Editing a minibinder against 7-alpha-hydroxysteroid dehydrogenase

The target is 7-alpha-hydroxysteroid dehydrogenase: MTRPCVLVTGGAKRIGAAIARRFGEAGWHVALHCNTSLVEAEKLAAQLDSAEVIRCDLADNQAARRMIADLAARHGDWRVLINSASVFRPDSATGLDPATNAQAMQINALAPALMAQLFFAQARSANGRRVIQLTDQKLANPNPDFFSYTMSKHALAATVPMLAMTAAVEDRIYELAPGAILASHDQAPEDAERTHRMNPLRRRTSAQEVADAAYFLATGPMASGQRLFIDSGQHLLSQPRDVMYLTEEGDERR

The starting minibinder is: GEEEMLEEFYFEQNEFLQELRNNRDSDFSDFGISIDDLSDEDIFSLFFQYFHEKGLLELFYVVR

The predicted pose of the binder on its target:
């Protein structure tokens, strides 16, 4: 019996790992993509009933092209591509760093756009094929922080309506826009607890919610080209800084 | 069956919308957000998380 196959880019850690686990628990074959997190990817793959690990540097367009071709050749029901791999490095609205920008545009926009096109051209499935582009809630109400990252996520988001217009009737593409989910590297856990509740629902959004939303987009009836926010309403707020900085500055009266 | 699941979906949707509209001390108001200005996309995303919290996501699969 042939399992449906999903490719999860950046599947070894954080949101990508939660998504990969969710599909594995649902009986899918999970292709776990990683760049440098091979140990974590292999550890997760061992916990799943059906998985494989694929190491690919998404800065290398030819390697990404070969990864898509190889998967399409090996799987007769490669049904879903989830572009979860991302880099999140700061620069400012008053000082764009060209190296940071080049990396963000390549990893967060160019590679997922290229892979979505190649997936729709090559992946085989009799059950319809779907792409989920992981963006960010901040696009709907931006602040000046993470300038190049935000540019790259806008470029990624633009692919969704454009590819939805060209896709076959059985194929779909979605934007999944998470809010603040996991503490950043430099953020203390207690600061994350407070700042991640700075939203209209006053609650933290879990990685499991994002994973369940990804699975819903992959299997459910939602029309192609749509966006689903999983952010407890965070995107509705107009804030002067990224939420990770508000406890250091925005909580003070000014 | 499916008819009963659809009735449950619409009951919970109505409950969600009532909770959203009737909360006078709503956290939305505290952030200066008018519920009347929310887009259909905003409402659906909040509704999805409401159903997730209640363990009711399967009901979305019966709605057409």
């Amino acid at each position: 019996m042939t399992r449906p196959c999903v490719l999860v880019t950046g599947g070894a850690k954080r949101i990508g790992a939660a998504i990969a686990r969710r599909f594995g628990e649902a009986g899918w074959h999970v292709a776990l993509h990683c760049n440098t997190s091979l140990v974590e990817a292999e550890k997760l793959a061992a916990q799943l009933d059906s998985a494989e690990v694929i190491r690919c540097d998404l800065a290398d367009n030819q390697a990404a092209r070969r990864m898509i071709a190889d998967l399409a050749a090996r799987h007769g029901d490669w049904r879903v591509l989830i572009n979860s791999a991302s880099v999140f490095r700061p620069d400012s609205a008053t000082g764009l760093d060209p190296a940071t920008n080049a990396q963000a545009m390549q990893i967060n926009a160019l590679a997922p756009a290229l892979m979505a096109q190649l997936f729709f051209a090559q992946a085989r499935s009799a059950n319809g094929r779907r792409v989920i582009q992981l963006t960010d809630q901040k696009l709907a109400n931006p602040n000046p922080d993470f300038f190049s990252y935000t540019m790259s996520k806008h470029a990624l988001a633009a692919t969704v309506p454009m590819l939805a217009m060209t896709a076959a009737v059985e194929d779909r593409i979605y934007e999944l826009a998470p809010g603040a989910i996991l503490a950043s590297h430099d953020q203390a856990p207690e600061d994350a607890e407070r700042t991640h509740r700075m939203n209209p629902l006053r609650r933290r959004t879990s990685a499991q919610e994002v994973a369940d939303a990804a699975y819903f987009l992959a299997t459910g009836p939602m029309a192609s080209g749509q966006r689903l926010f999983i952010d407890s309403g965070q995107h509705l707020l107009s804030q002067p800084r990224d939420v990770m900085y508000l406890t250091e500055e925005g909580d003070e009266r000014r | 069956g499916e008819e009963e699941m659809l009735e449950e979906f619409y009951f919970e949707q109505n409950e969600f919308l009532q909770e959203l509209r009737n909360n006078r001390d709503s956290d939305f108001s505290d952030f200066g957000i008018s519920i009347d200005d929310l887009s259909d996309e905003d409402i659906f995303s909040l509704f999805f998380q409401y159903f997730h919290e209640k363990g009711l996501l399967e009901l979305f699969y019966v709605v057409r």

Every structure and effect on binding described here is a computed estimate, and none has been measured.

1. F31A/I33Y/E41W is predicted to be damaging, so the starting design remains the parent. Binder Phe31 lies against the target's Asn199, Pro200, Arg202 and Leu237, whereas alanine only grazes Leu237. Binder Tyr33 still meets target Leu236, while Trp41 trades a salt bridge to target Arg227 for contact with Met222 and Gln226. The missing ring and the lost charge pair are both plausible costs.

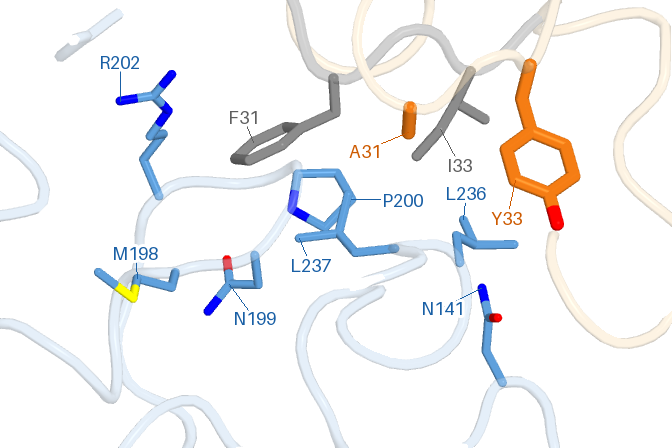
F31A and I33Y, with old side chains in gray, new ones in orange and target residues, including Asn199, Pro200, Arg202, Leu236 and Leu237, in blue. Dashes in these pictures mark polar contacts in a single prediction; the text counts only contacts that most of the models share.

2. The prediction for L38M/F60D is also damaging. Binder Met38 hardly reaches target Leu236, which leucine contacts, and Asp60 gives up target Phe216, a poor partner for a carboxylate. The binder's Tyr61 also loses its hydrogen bond to target Thr219. New contacts from the binder's N-terminal end to target Arg172 and Pro221 apparently do not compensate.

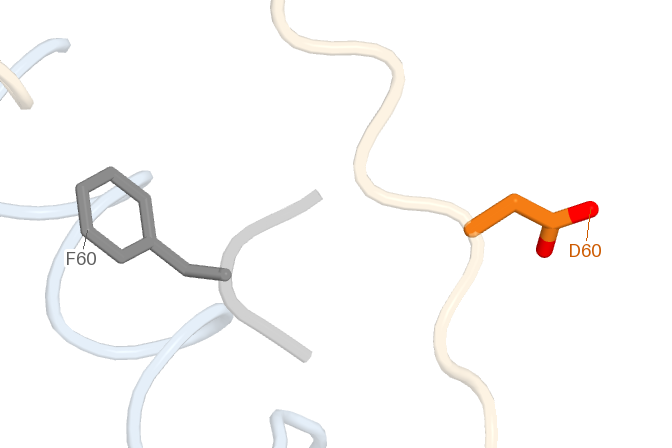
F60D, with the old binder overlaid on the new pose.

3. D30Q/E41W/F60L comes out as damaging in the model. Binder Leu60 preserves the contact with target Phe216, but Gln30 and Trp41 lose the salt bridges to target Arg202 and Arg227, respectively. Removing acids that face arginines seems the likeliest explanation, though the edits are not separated.

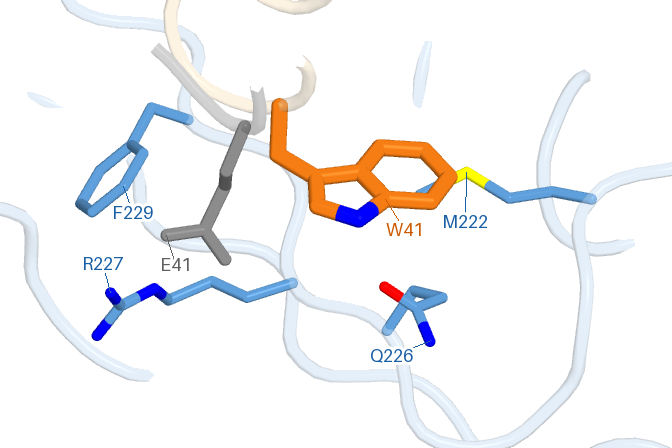
E41W beside target Met222, Gln226, Arg227 and Phe229.

4. I33V/H52K is predicted to be tolerated, with essentially no change, and is not carried forward. The smaller binder Val33 still reaches target Leu236. Binder Lys52 stays against target Glu209 and Asp212, replacing histidine's hydrogen bond to Asp212 with a salt bridge. The charges are complementary, yet the variant shows no net gain.

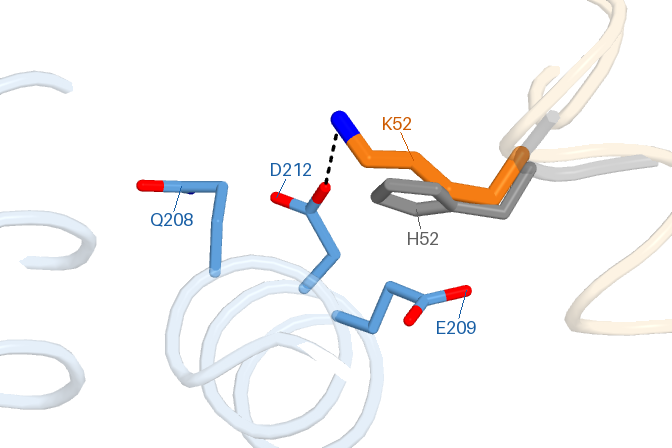
H52K with target Gln208, Glu209 and Asp212.

5. F48K/Q49W/Y61L is predicted to be severely damaging. The variant cannot be placed reliably on the target, so its contacts are unknown. In the parent, Phe48 sits among target Ala213, Phe216, Leu228 and Ile230. Binder Gln49 hydrogen-bonds to target Glu209 and the backbone of Asp231 and Ser232, and binder Tyr61 to target Thr219. Putting lysine into a hydrophobic patch while disturbing these bonds could well undo the interface.

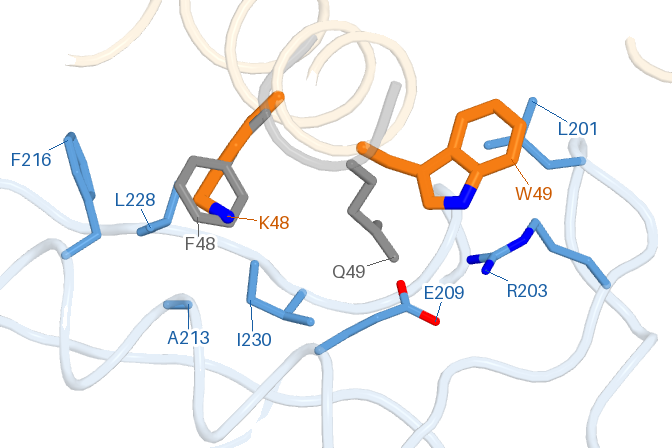
F48K and Q49W, with target residues including Glu209, Ala213, Phe216, Leu228 and Ile230.

6. With F28I/L38F/F60Q, the computed effect is damaging. Binder Phe28 rests on target Pro200 and Leu201, but isoleucine merely brushes Pro200. Binder Phe38 retains target Leu236, although binder Ile33 loses it. Like aspartate before it, Gln60 leaves target Phe216 and the neighbouring bond to target Thr219 disappears, suggesting that position 60 needs a nonpolar side chain.

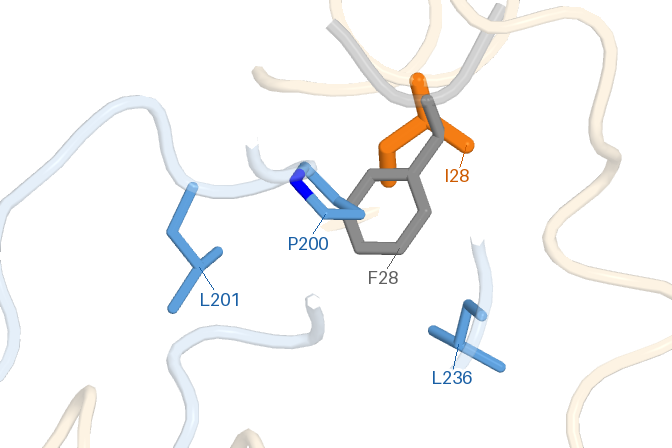
F28I near target Pro200, Leu201 and Leu236.

7. The model finds F28I/S45T damaging. Binder Thr45 reproduces serine's contact with target Phe229, including the hydrogen bond to its backbone. Binder Ile28 reaches target Pro200 but not Leu201. That shorter reach is the visible loss, although a cost from threonine's extra methyl group cannot be excluded.

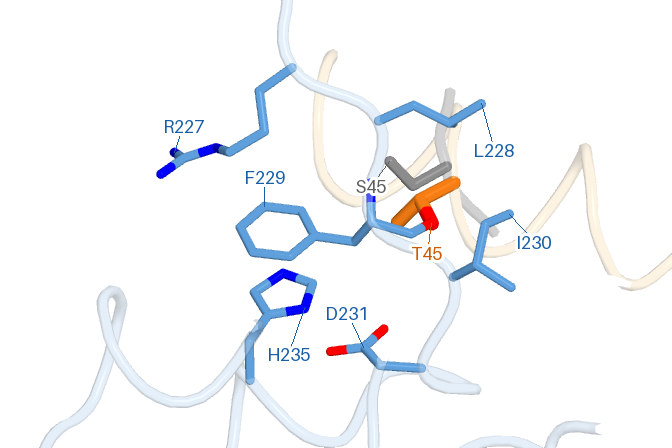
S45T alongside target Arg227 through Asp231 and His235.

8. F48M/Y61N is expected to be damaging. Binder Met48 keeps target Phe216 and Leu228 but lets go of Ala213 and Ile230. Binder Asn61 has no lasting contact, where tyrosine covers target Phe216, Thr219 and Gly220. The aromatic rings probably fill this largely nonpolar surface better than a flexible chain and a short amide.

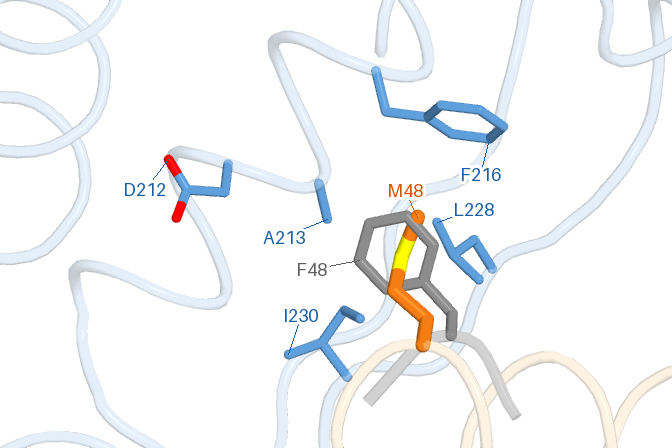
F48M among target Asp212, Ala213, Phe216, Leu228 and Ile230.

9. For L38A/D42G, the predicted result is damaging. Binder Ala38 still touches target Leu236, but Gly42 loses aspartate's hydrogen bond to target His235 and its contact with Leu236. Binder Phe28 also slips off target Leu201. Glycine may additionally loosen the binder's second helix, since its flexible backbone disfavors helical structure.

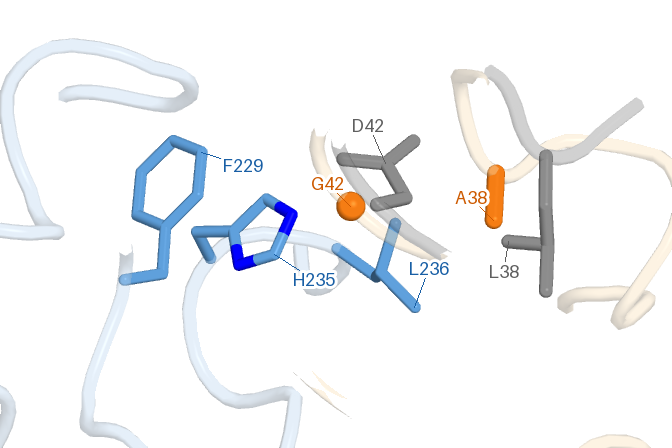
D42G and L38A with target Phe229, His235 and Leu236.

10. F28V/L38A is modelled as damaging too. Binder Val28 holds neither Pro200 nor Leu201 of the target, and Ala38 now only skims target Leu236. Binder Phe31 loses target Pro200 as well, which hints that the binder's phenylalanines at 28 and 31 support each other against this loop.

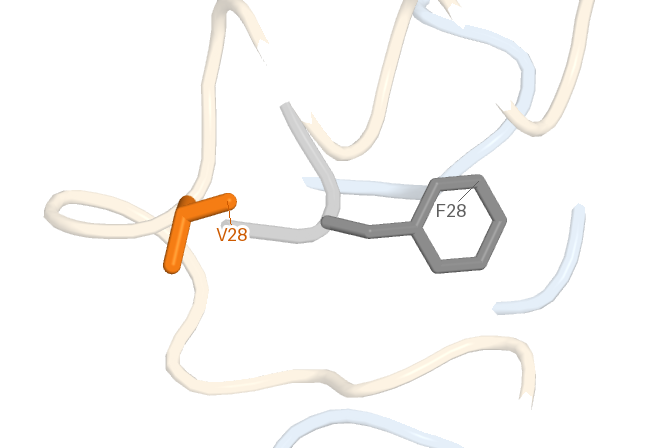
F28V, with the old binder superimposed on the new pose.

11. Combining edits as L38F/L46V is predicted to be damaging. Binder Phe38 still meets target Leu236, and binder Val46 still meets target Leu201, so the contacts do not explain the result. Valine's weaker preference for helices is one possibility.

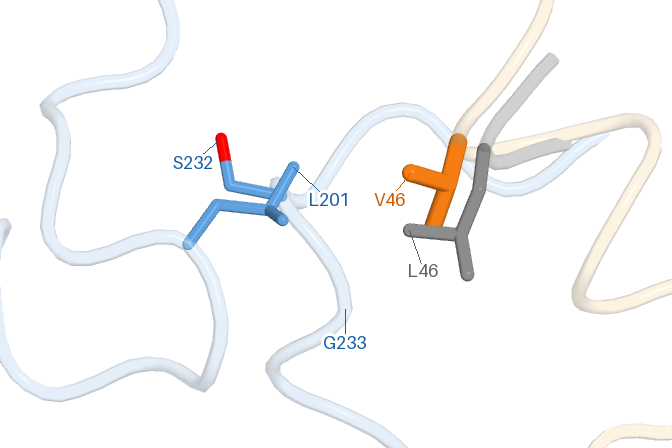
L46V next to target Leu201, Ser232 and Gly233.

12. E41D/L46F/F60H is strongly damaging in the prediction. Binder Asp41 keeps the salt bridge to target Arg227 but no longer lies against Phe229, while binder Phe46 extends beyond target Leu201 to Gly233 and Leu236. Binder His60 loses target Phe216, and Tyr61 again loses its bond to target Thr219. The larger ring at 46 evidently does not rescue the variant, and may itself crowd its neighbours.

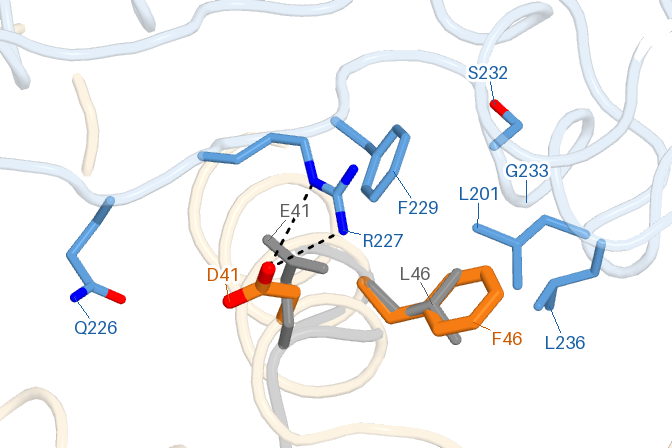
L46F and E41D, with target residues including Leu201, Arg227, Phe229, Gly233 and Leu236.

13. N23E/F60L is predicted to be advantageous and becomes the parent. Binder position 23 has no stable target contact before or after. Binder Leu60 maintains the contact with target Phe216, and Leu57 now reaches target Asp212, so the third helix may settle more comfortably. F60L also appears in damaging variant 3, where lost salt bridges could have masked a benefit, but neither variant isolates it.

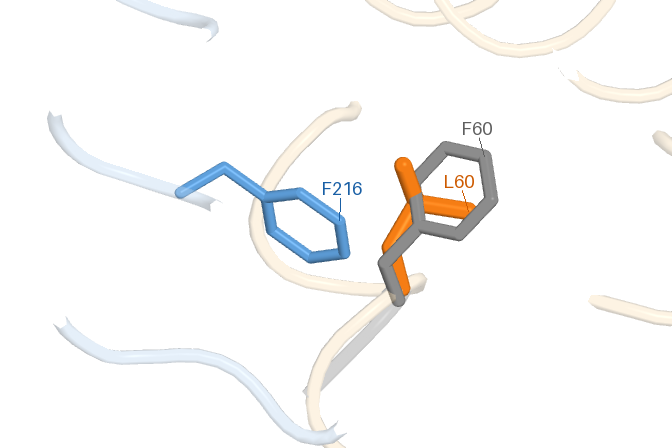
F60L against target Phe216.

14. Relative to the new parent, R24I/D30E is predicted to be damaging. In this parent, Arg24 lies against target Leu201 and hydrogen-bonds to its backbone, and isoleucine does neither. Binder Glu30 preserves the salt bridge to target Arg202, but binder Asp27 loses its own. The first helix seems to grip this target loop less well, despite new contacts with Leu201 from binder Asp27 and Tyr50.

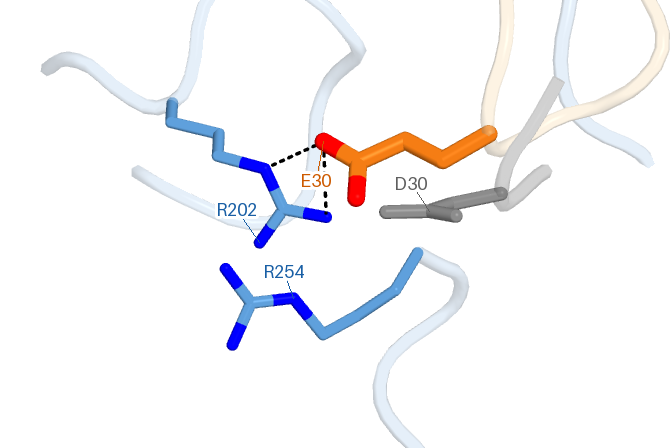
D30E with target Arg202 and Arg254.

15. The model rates R21H/Q49T/H52Y advantageous, and all three edits join the parent. Binder position 21 has no persistent target contact either way. Binder Thr49 gives up glutamine's bonds to target Asp231 and Ser232, keeps the bond to Glu209, and nestles against Leu201 and Arg203. Binder Tyr52 hydrogen-bonds to target Ser206 instead of Asp212 and adds contact with Gln208. The unedited binder Glu53 gains a salt bridge to target Arg203, although it also approaches the like-charged Glu209. The benefit may come from this whole rearrangement.

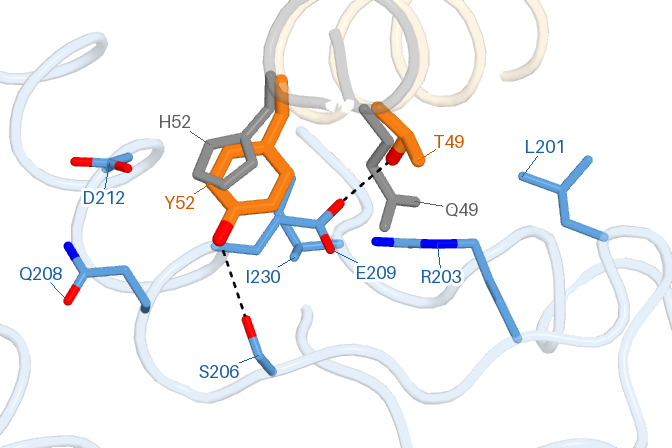
Q49T and H52Y, with target residues including Leu201, Arg203, Ser206, Gln208, Glu209 and Asp212.

16. F28G/F44D is predicted to be very damaging. Binder Gly28 abandons target Pro200, Leu201 and Leu236, and the nearby binder Arg24 and Asp27 lose their polar links to the target. Binder Phe44 lies among target Phe216, Met222 and Leu228, whereas aspartate scarcely reaches Leu228. Both edits remove a hydrophobic anchor, which probably accounts for the size of the effect.

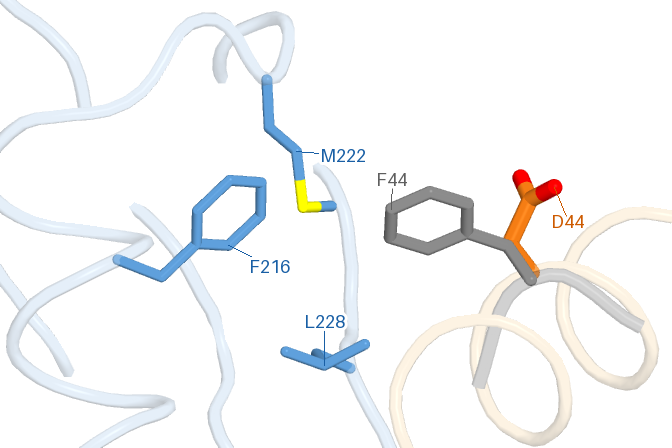
F44D facing target Phe216, Met222 and Leu228.

17. For R24L/T49S/E58K, the computed outcome is again severely damaging. Binder Leu24 cannot make arginine's hydrogen bond to the backbone of target Leu201. Binder Ser49 still bonds to target Glu209 but loses Leu201 and Arg203, presumably for lack of threonine's methyl group. Binder Tyr52 switches its hydrogen bond from target Ser206 to Asp212. Binder position 58 has no steady partner either way, so its role is unclear.

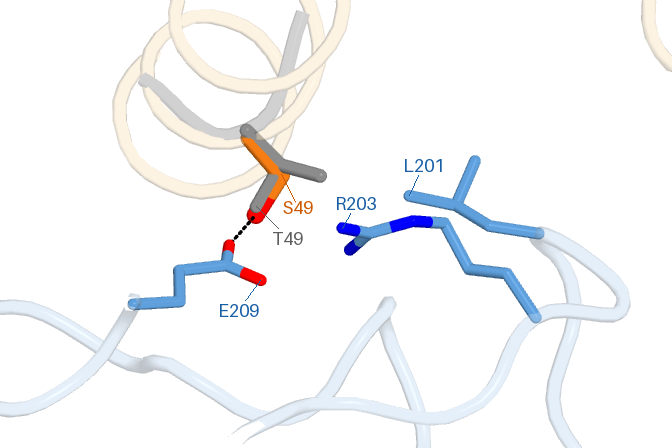
T49S with target Leu201, Arg203 and Glu209.

18. S45A/T49H/Y61A is expected to be highly damaging, and the parent stands. Binder Ala45 lacks the hydroxyl that bonds to the backbone of target Phe229, and binder Ala61 loses target Phe216, Thr219 and Gly220. Binder His49 keeps threonine's partners and adds a hydrogen bond to target Arg203, but binder Tyr52 leaves target Ser206 and Gln208. The losses appear to outweigh the added bond by a wide margin.

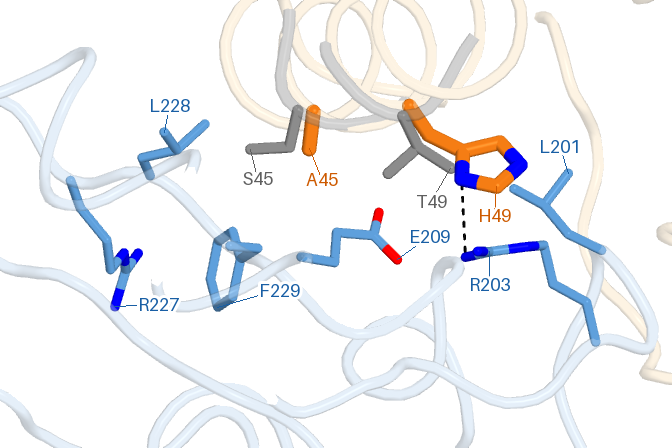
T49H and S45A with target Leu201, Arg203, Glu209 and Arg227 through Phe229.

The best design overall is variant 15, which carries R21H/N23E/Q49T/H52Y/F60L. Together these edits are predicted to be strongly advantageous over the start, and the interface is modelled with confidence.

Its sequence is: GEEEMLEEFYFEQNEFLQELHNERDSDFSDFGISIDDLSDEDIFSLFFTYFYEKGLLELLYVVR

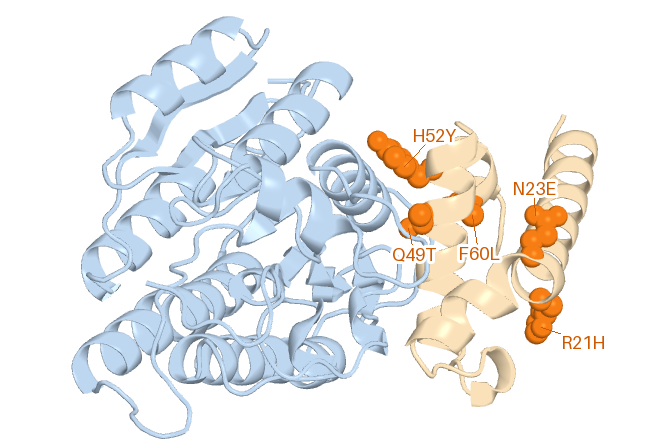
The whole final complex, with the target in pale blue, the binder in pale orange and the side chains that differ from the start as orange spheres.

The predictions favor a binder that covers two hydrophobic regions of this target. Binder Phe28 and Phe31 cover the target loops around Pro200, Leu201, Leu236 and Leu237, supported by aliphatic side chains at binder positions 33, 38 and 46. Binder Phe44, Phe48 and Tyr61 cover the surface around target Phe216 and Leu228. Binder position 60 is best kept nonpolar, as leucine and phenylalanine both hold target Phe216.

Around these regions, the favored polar groups are binder Arg24 and Ser45 for the target backbone, acids at binder positions 27, 30 and 41 for target Arg202 and Arg227, and binder Asp42 for target His235. Binder Thr49 and Tyr52, with Glu53 alongside, suit the target stretch from Arg203 to Asp212.

The predictions argue against shrinking the aromatic anchors at 28, 31, 44, 48 and 61, putting charged or polar side chains at 44, 48 or 60, and removing the groups that bond to the target's arginines and backbone. An extra contact or salt bridge does not guarantee a predicted gain. Because every variant combines edits, these preferences for individual positions remain inferences.